Q: The target is an XkdN-like protein from Bacillales, possibly a single domain of it: MAVTDTRQSAVLHALLSIDSKPQRDIPMKRLGVDFQIQALDGKTINRIQEQCTHYTGKGPKREKVLDEEQFGALVIQKACLIPDWTAKELIEKYGTPTEAILGLLLAGEIAKLSTEILEISGFDSDDEEIKN

The starting design is a 94-residue minibinder: MRLKFIKIRKATTYFDEEDGERYHIISAVFFDEEEDEWFESNVNISAETGEVEFVTEDEKLIKAVKKALLEIDPEELPEEVREYYEKNREKFEN

This is the structural model for those sequences.
């Protein structure tokens, strides 16, 4: 017996019709332009966390420490569609995407962007939860 | 995964007053020629033993990073990491 066949079919159709990840335009007031970001999946975020983590201490008591500045920069590098932080002009001037991000953006701008990226990646309250 | 070493972006050494140990952390930047993307990894080096520690347990990633580190011109390494590299060179060849 098909329990909620219509509902399951609609949900499956929606999942299989996903063409791209959520995107958002972010006004950058100081720069006078909008950036465009996209969501990151959990696999990508976990990989970035590992890339930005190191140990302190020794043996089984050692602790993982996240480099939050590095994490913010790598999240922006991966999620930003506009600008493309791997653009030739940026690499030629700054050497790497991370250095371009850290050199061109203010700490508050990096924090704002990384927060927005994580939000559209599912780490926030869904606005639709407010509707009753 | 085929990593080409690009540069050391950051290197820090710190002293942990709680355990009395000194630690070296380098942030190495690579380009992955198979996936056509930039990759950055922290490599944790014990100041006492020179052992290299990774947070990841992905053996393919560890092997790729170690292989790429063998391609580095030692003169481009911070002095602390260079000494470690020279003492433990054979650990990178596997």
């Amino acid at each position: 017996m098909a329990v909620t066949d219509t509902r399951q079919s609609a949900v499956l159709h929606a999942l299989l019709s996903i063409d791209s990840k959520p995107q958002r335009d972010i006004p950058m007031k100081r720069l006078g332009v909008d950036f465009q970001i996209q969501a990151l999946d959990g696999k990508t975020i976990n990989r970035i966390q590992e890339q930005c983590t190191h140990y302190t201490g020794k043996g089984p008591k050692r602790e993982k420490v996240l480099d939050e500045e590095q994490f913010g920069a790598l999240v922006i590098q991966k999620a930003c569609l506009i600008p493309d932080w791997t653009a030739k002009e940026l690499i030629e001037k700054y050497g790497t995407p991370t250095e371009a991000i850290l050199g061109l953006l203010l700490a508050g701008e990096i924090a704002k962007l990384s927060t927005e990226i994580l939000e559209i990646s599912g780490f926030d309250s869904d606005d639709e939860e407010i509707k009753n | 995964m085929r990593l080409k070493f690009i540069k050391i972006r950051k290197a820090t050494t710190y002293f942990d007053e709680e355990d009395g140990e000194r630690y070296h952390i380098i942030s190495a930047v690579f380009f992955d020629e198979e996936e056509d993307e930039w990759f950055e990894s922290n490599v944790n080096i014990s100041a006492e033993t020179g052992e290299v520690e990774f947070v990841t347990e992905d053996e393919k990633l560890i092997k790729a990073v170690k292989k790429a580190l063998l391609e580095i011109d030692p003169e481009e390494l911070p002095e602390e990491v260079r000494e470690y590299y020279e003492k433990n060179r054979e650990k990178f060849e596997n």

Where do they meet?

A: All structures and binding effects here are computed, and none is measured. The binder's strands lie against the target strand around Thr53 to Thr56 and the neighbouring helices and loops. Binder Trp38 rests on target Thr86, Ile91, Thr96 and Pro97, while binder Val55 fits against target Thr53, His54, Tyr55 and Lys64. Binder Glu40 and Asn42 hydrogen-bond to target Gln51 and Gln70, and salt bridges are scattered across the site.

Q: With the start as the current lead, what does editing binder valine 29 to asparagine do?

A: Predicted binding is about the same, so the lead stays. Either side chain, on the second strand, rests against target Thr96, suggesting that this contact tolerates a polar group.

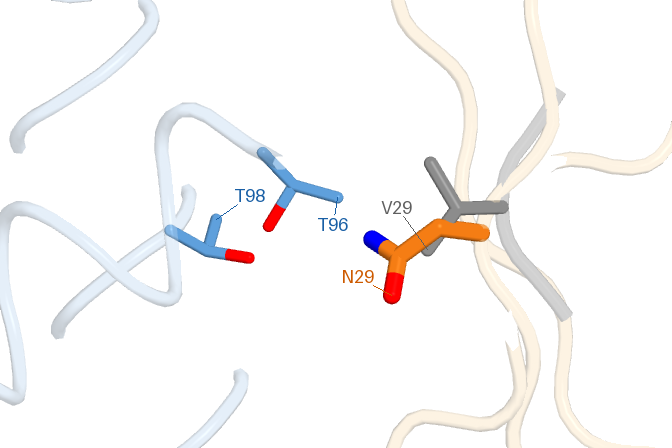
Valine 29 (gray) to asparagine (orange), with target Thr96 and Thr98 (blue). In every panel, a dashed line is a polar contact in that particular model; the text counts only contacts that most of the models share.

Q: What about glutamate 48 to tyrosine with valine 55 to arginine?

A: This variant is far less likely to bind, by the model, and is dropped. Loop position 48 has no stable target contact either way. Binder Arg55 keeps target Thr53 but loses His54, Tyr55 and Lys64. A long, positive side chain probably fits poorly where compact valine sat beside a lysine, though the edits are not tested separately.

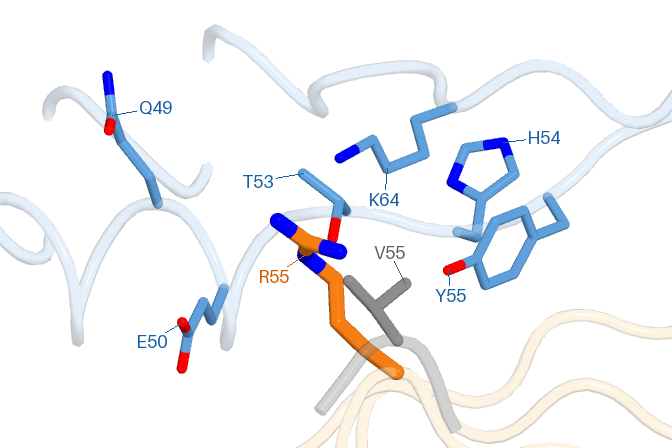
Valine 55 to arginine, with target Thr53, His54, Tyr55 and Lys64.

Q: And asparagine 94 to glutamine?

A: The prediction hardly moves. This is the binder's terminal residue, and neither amide settles against the target.

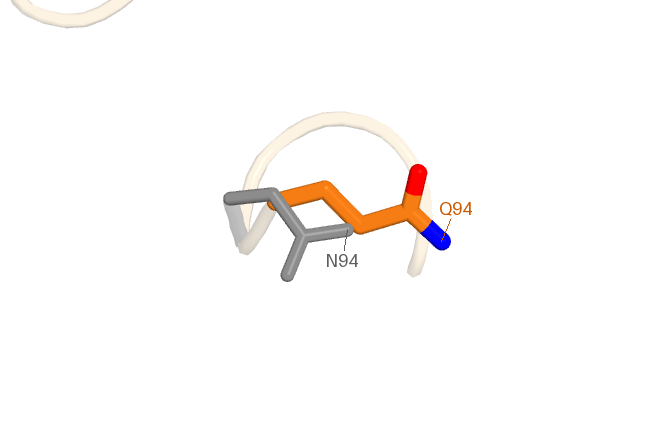
Asparagine 94 to glutamine, with no target residue nearby.

Q: How does glutamate 57 to aspartate fare?

A: It is about as likely to bind, by the model, and the start remains the lead. The loop residue gets shorter, keeps its charge and still lacks a steady partner on the target.

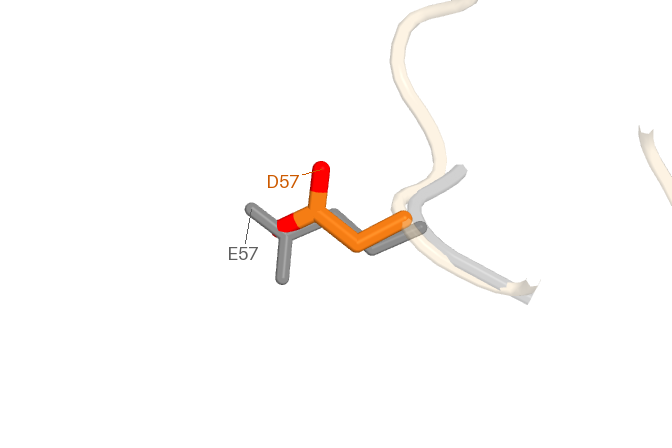
Glutamate 57 to aspartate, with no target residue close enough to draw.

Q: What happens with phenylalanine 54 to leucine?

A: The edit is predicted to improve binding, and this variant becomes the current lead. Both residues only graze target Tyr55 from a binder loop. Elsewhere, binder Asn42 gains packing against target Cys52 and a hydrogen bond to its backbone, so the benefit may be indirect, through how the third strand sits.

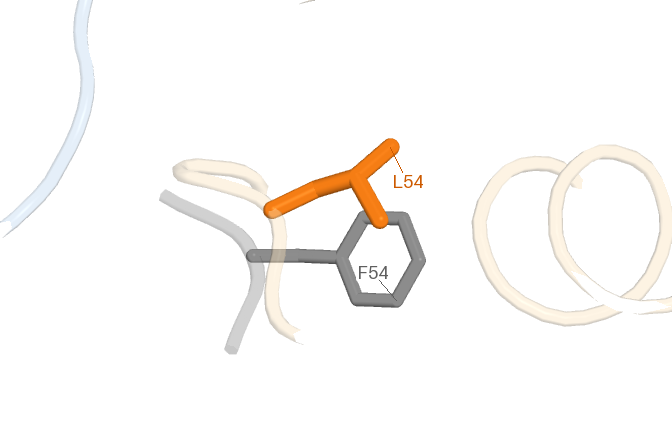
Phenylalanine 54 to leucine, with no target residue in drawing range.

Q: And aspartate 19 to glutamine?

A: Modelled binding stays level, so aspartate remains. In this loop Asp19 leans on target Lys58, which the neutral glutamine only brushes. That contact appears dispensable.

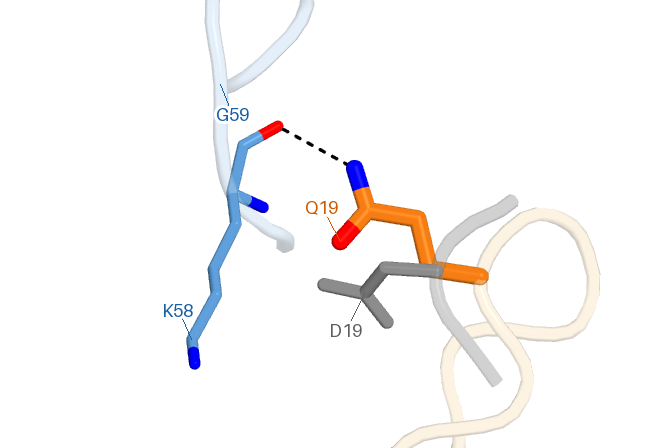
Aspartate 19 to glutamine, beside target Lys58 and Gly59.

Q: What of threonine 13 to serine with arginine 89 to lysine?

A: No real change is predicted, and neither is kept. Both are conservative swaps, in the first strand and second helix, without lasting target contact before or after.

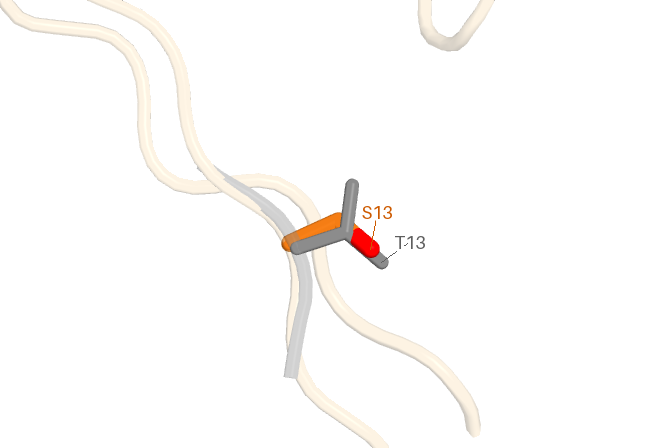
Threonine 13 to serine, with no target residue nearby.

Q: Glutamate 40 to tyrosine, together with glutamate 53 to tyrosine?

A: The pair is predicted to leave binding much as it is, and the lead stands. On the third strand, binder Tyr40 trades hydrogen bonds with target Gln70 and Thr98 for bonding to Gln77, while still touching Leu74. On the fourth, binder Tyr53 gives up the salt bridge to target Arg62, keeps Tyr55 and reaches Gly57 and Lys58. Gains and losses may cancel.

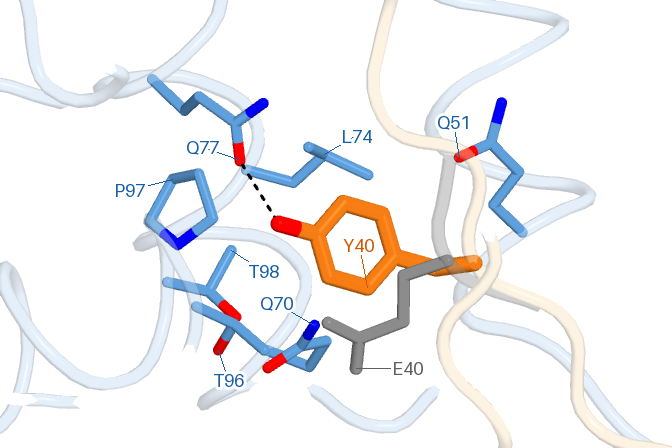
Glutamate 40 to tyrosine, among target Gln70, Leu74, Gln77 and Thr98.

Q: And glutamate 40 to tyrosine alone?

A: By the model it is about as likely to bind as the lead, which keeps Glu40. The ring lies against target Leu74, Gln77 and Thr98, and its backbone still bonds to Gln51. Binder Asn42 loses its backbone pairing with that glutamine. The broader packing seems only to offset the lost polar contacts.

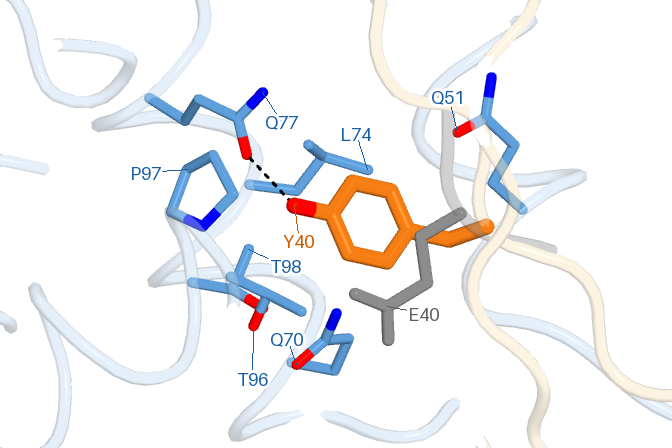
Glutamate 40 to tyrosine, with target Gln51, Leu74, Gln77 and Thr98.

Q: What does glutamate 37 to tyrosine do?

A: It is predicted to impair binding severely and is discarded. Binder Glu37, on the third strand, forms a salt bridge with target Lys78. Tyrosine instead presses against target Ile48, Gln51, Gln77 and Lys78 and hydrogen-bonds to Gln51. The binder shifts, and its Lys7 loses the salt bridge to target Glu99. New packing apparently cannot replace the charge pairs and the original placement.

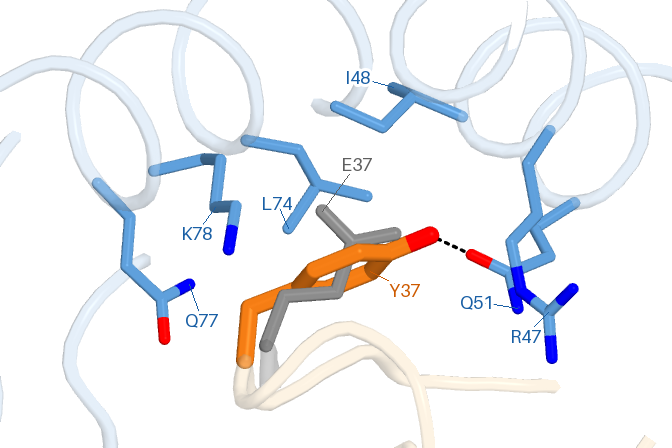
Glutamate 37 to tyrosine, with the old binder overlaid on the new pose, near target Ile48, Gln51, Gln77 and Lys78.

Q: How about phenylalanine 39 to threonine with leucine 54 to alanine?

A: Computed binding is similar, so the lead is unchanged. On the third strand, binder Thr39 hydrogen-bonds to target Gln51 where the ring used to rest, while binder Glu40 loses its backbone bond there. Binder Ala54, like leucine, scarcely meets target Tyr55.

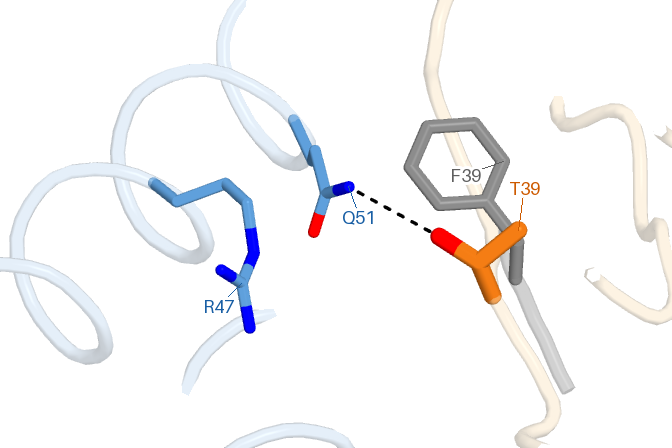
Phenylalanine 39 to threonine, beside target Arg47 and Gln51.

Q: And glutamate 53 to leucine?

A: The predicted effect is negligible, and glutamate stays. Leucine loses both the packing on target Tyr55 and the salt bridge to Arg62, and merely skims Gly57 and Lys58. This salt bridge therefore seems to contribute little.

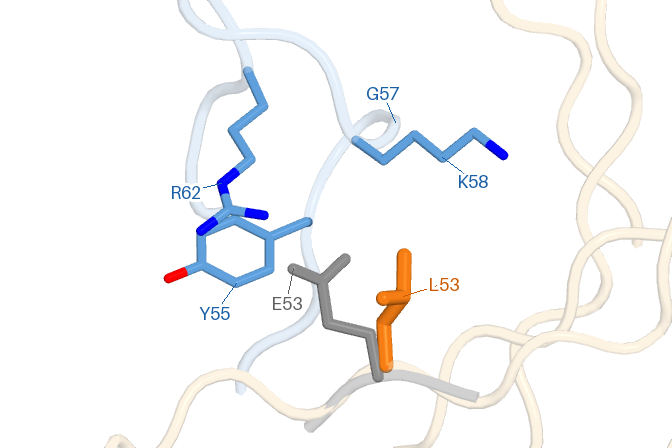
Glutamate 53 to leucine, with target Tyr55, Gly57, Lys58 and Arg62.

Q: What comes of glutamate 18 to aspartate with leucine 61 to valine?

A: This variant is more likely to bind, by the model, and both edits join Leu54 in the current lead. Shortening loop residue 18 removes a salt bridge to target Lys61, while the binder's own position 61, in its first helix, has no steady target contact either way. Binder Thr56 gains packing on target Glu50, but the contacts do not clearly explain the result, and neither edit can be credited alone.

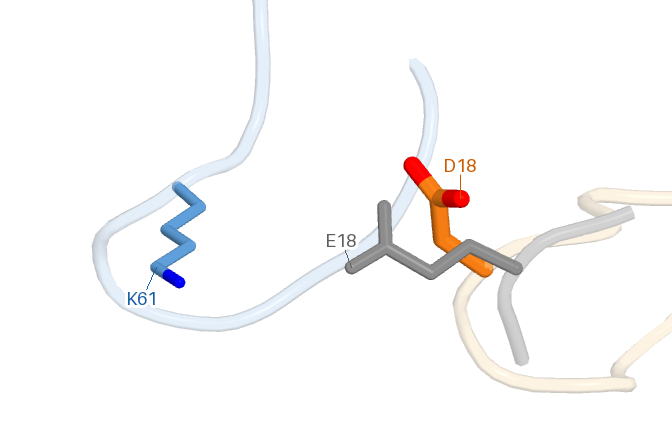
Glutamate 18 to aspartate, near target Lys61.

Q: And histidine 24 to methionine?

A: It is predicted to improve binding, so Met24 enters the current lead. Neither residue engages the target steadily from this second-strand position. Binder Arg9 leaves target Thr98 and Glu99 for a salt bridge with Asp67, but it does that in the Asn29 variant too, without benefit. The cause remains unclear.

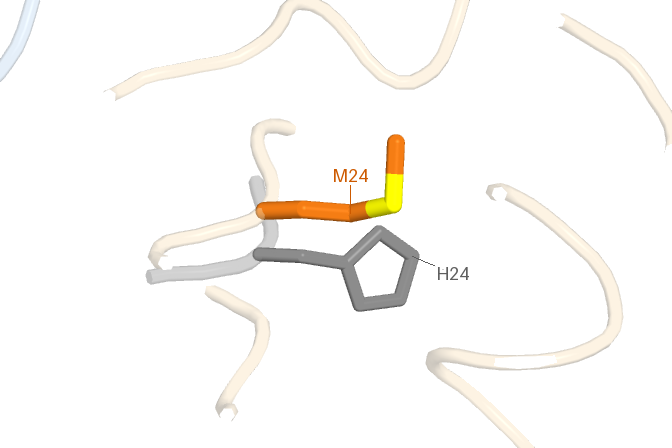
Histidine 24 to methionine, with no target residue in drawing range.

Q: What about serine 27 to threonine with leucine 54 to tyrosine?

A: Expected binding is about equal, and neither is adopted. Before and after, binder position 27, on the second strand, only grazes target Gln70, as position 54 does target Tyr55. With both alanine and tyrosine tolerated at 54 in paired edits, size alone is unlikely to explain leucine's advantage over phenylalanine.

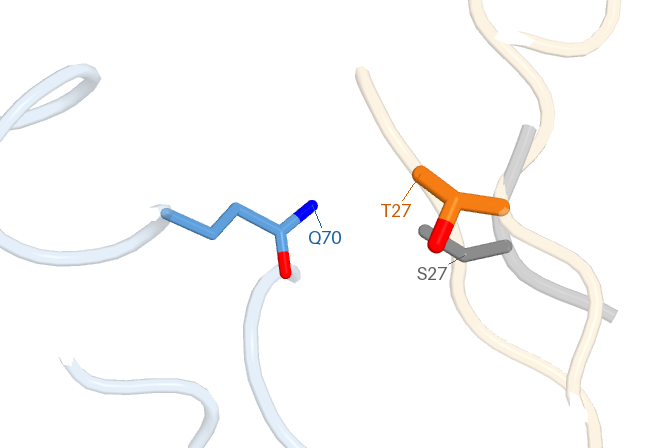
Serine 27 to threonine, beside target Gln70.

Q: Aspartate 36 to asparagine?

A: The model shows little difference, so aspartate stays. Although next to binder Glu37 on the third strand, this position holds no stable target contact, charged or neutral.

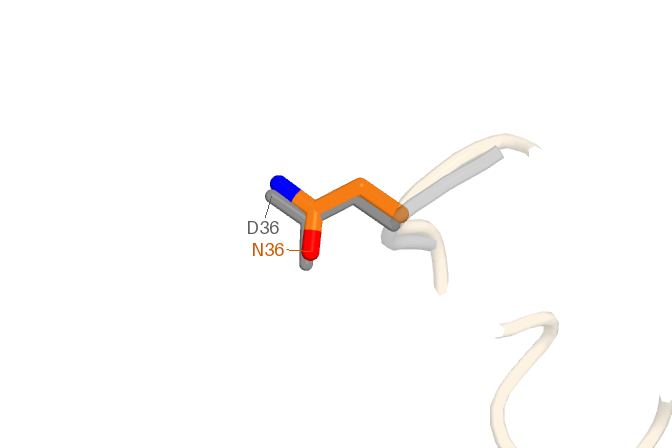
Aspartate 36 to asparagine, with no target residue nearby.

Q: And tyrosine 23 to phenylalanine with glutamate 40 to tyrosine?

A: The variant is predicted to bind about as well as the current lead, which stays. On the second strand, binder Phe23 keeps target Gly57 and adds Lys58, so the hydroxyl seems unnecessary. Binder Tyr40 again exchanges target Gln70 for Gln77 and here bonds to the Thr98 backbone, while binder Asn42 loses its hold on target Cys52.

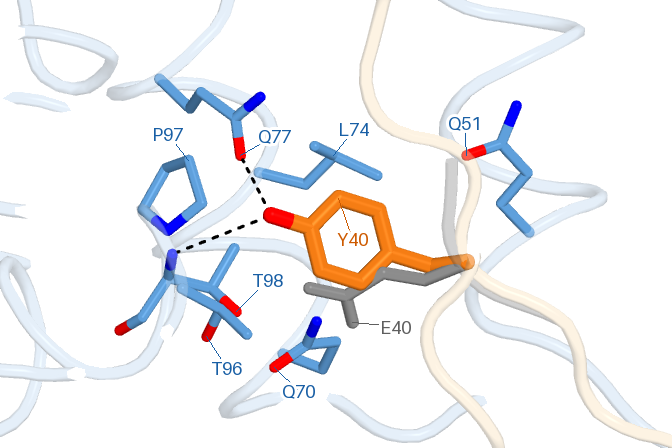
Glutamate 40 to tyrosine, with target Gln51, Gln70, Gln77 and Thr98.

Q: Which design is best overall?

A: The one combining phenylalanine 54 to leucine, glutamate 18 to aspartate, leucine 61 to valine and histidine 24 to methionine. By the model it is far more likely to bind than the start, and its interface is predicted with confidence.

Its sequence is: MRLKFIKIRKATTYFDEDDGERYMIISAVFFDEEEDEWFESNVNISAETGEVELVTEDEKVIKAVKKALLEIDPEELPEEVREYYEKNREKFEN

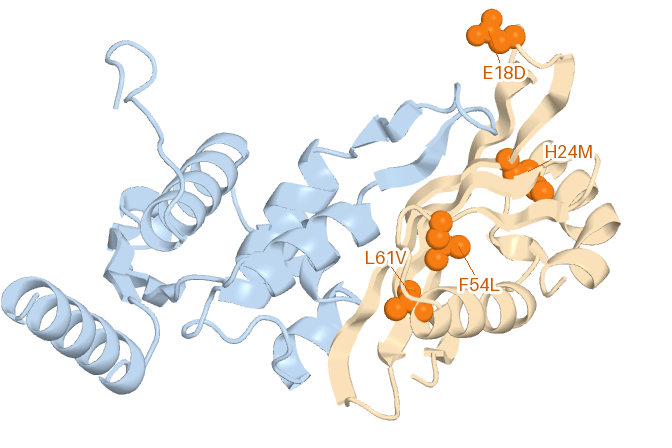
The final complex, with the target pale blue, the binder pale orange and side chains that differ from the start as orange spheres.

Q: What does this target want from a binder?

A: The predictions favor a compact hydrophobic residue at binder position 55, against target Thr53 to Tyr55 and Lys64, and an acidic one at 37, facing target Lys78. The best design also keeps the large aromatic Trp38 on target Ile91 and Pro97, the polar Asn42 along the target backbone, and the basic Lys7, Arg9 and Lys10 opposite target Glu99 and Asp67, though no variant tests these directly.

Binder position 40 accepts glutamate or tyrosine, and 29 and 53 tolerate the changes tried. The predicted gains come from positions with little or no target contact in the best design, so these deserve attention too. The predictions argue against tyrosine in place of the charge at 37 and, less certainly, against a long, positive side chain at 55.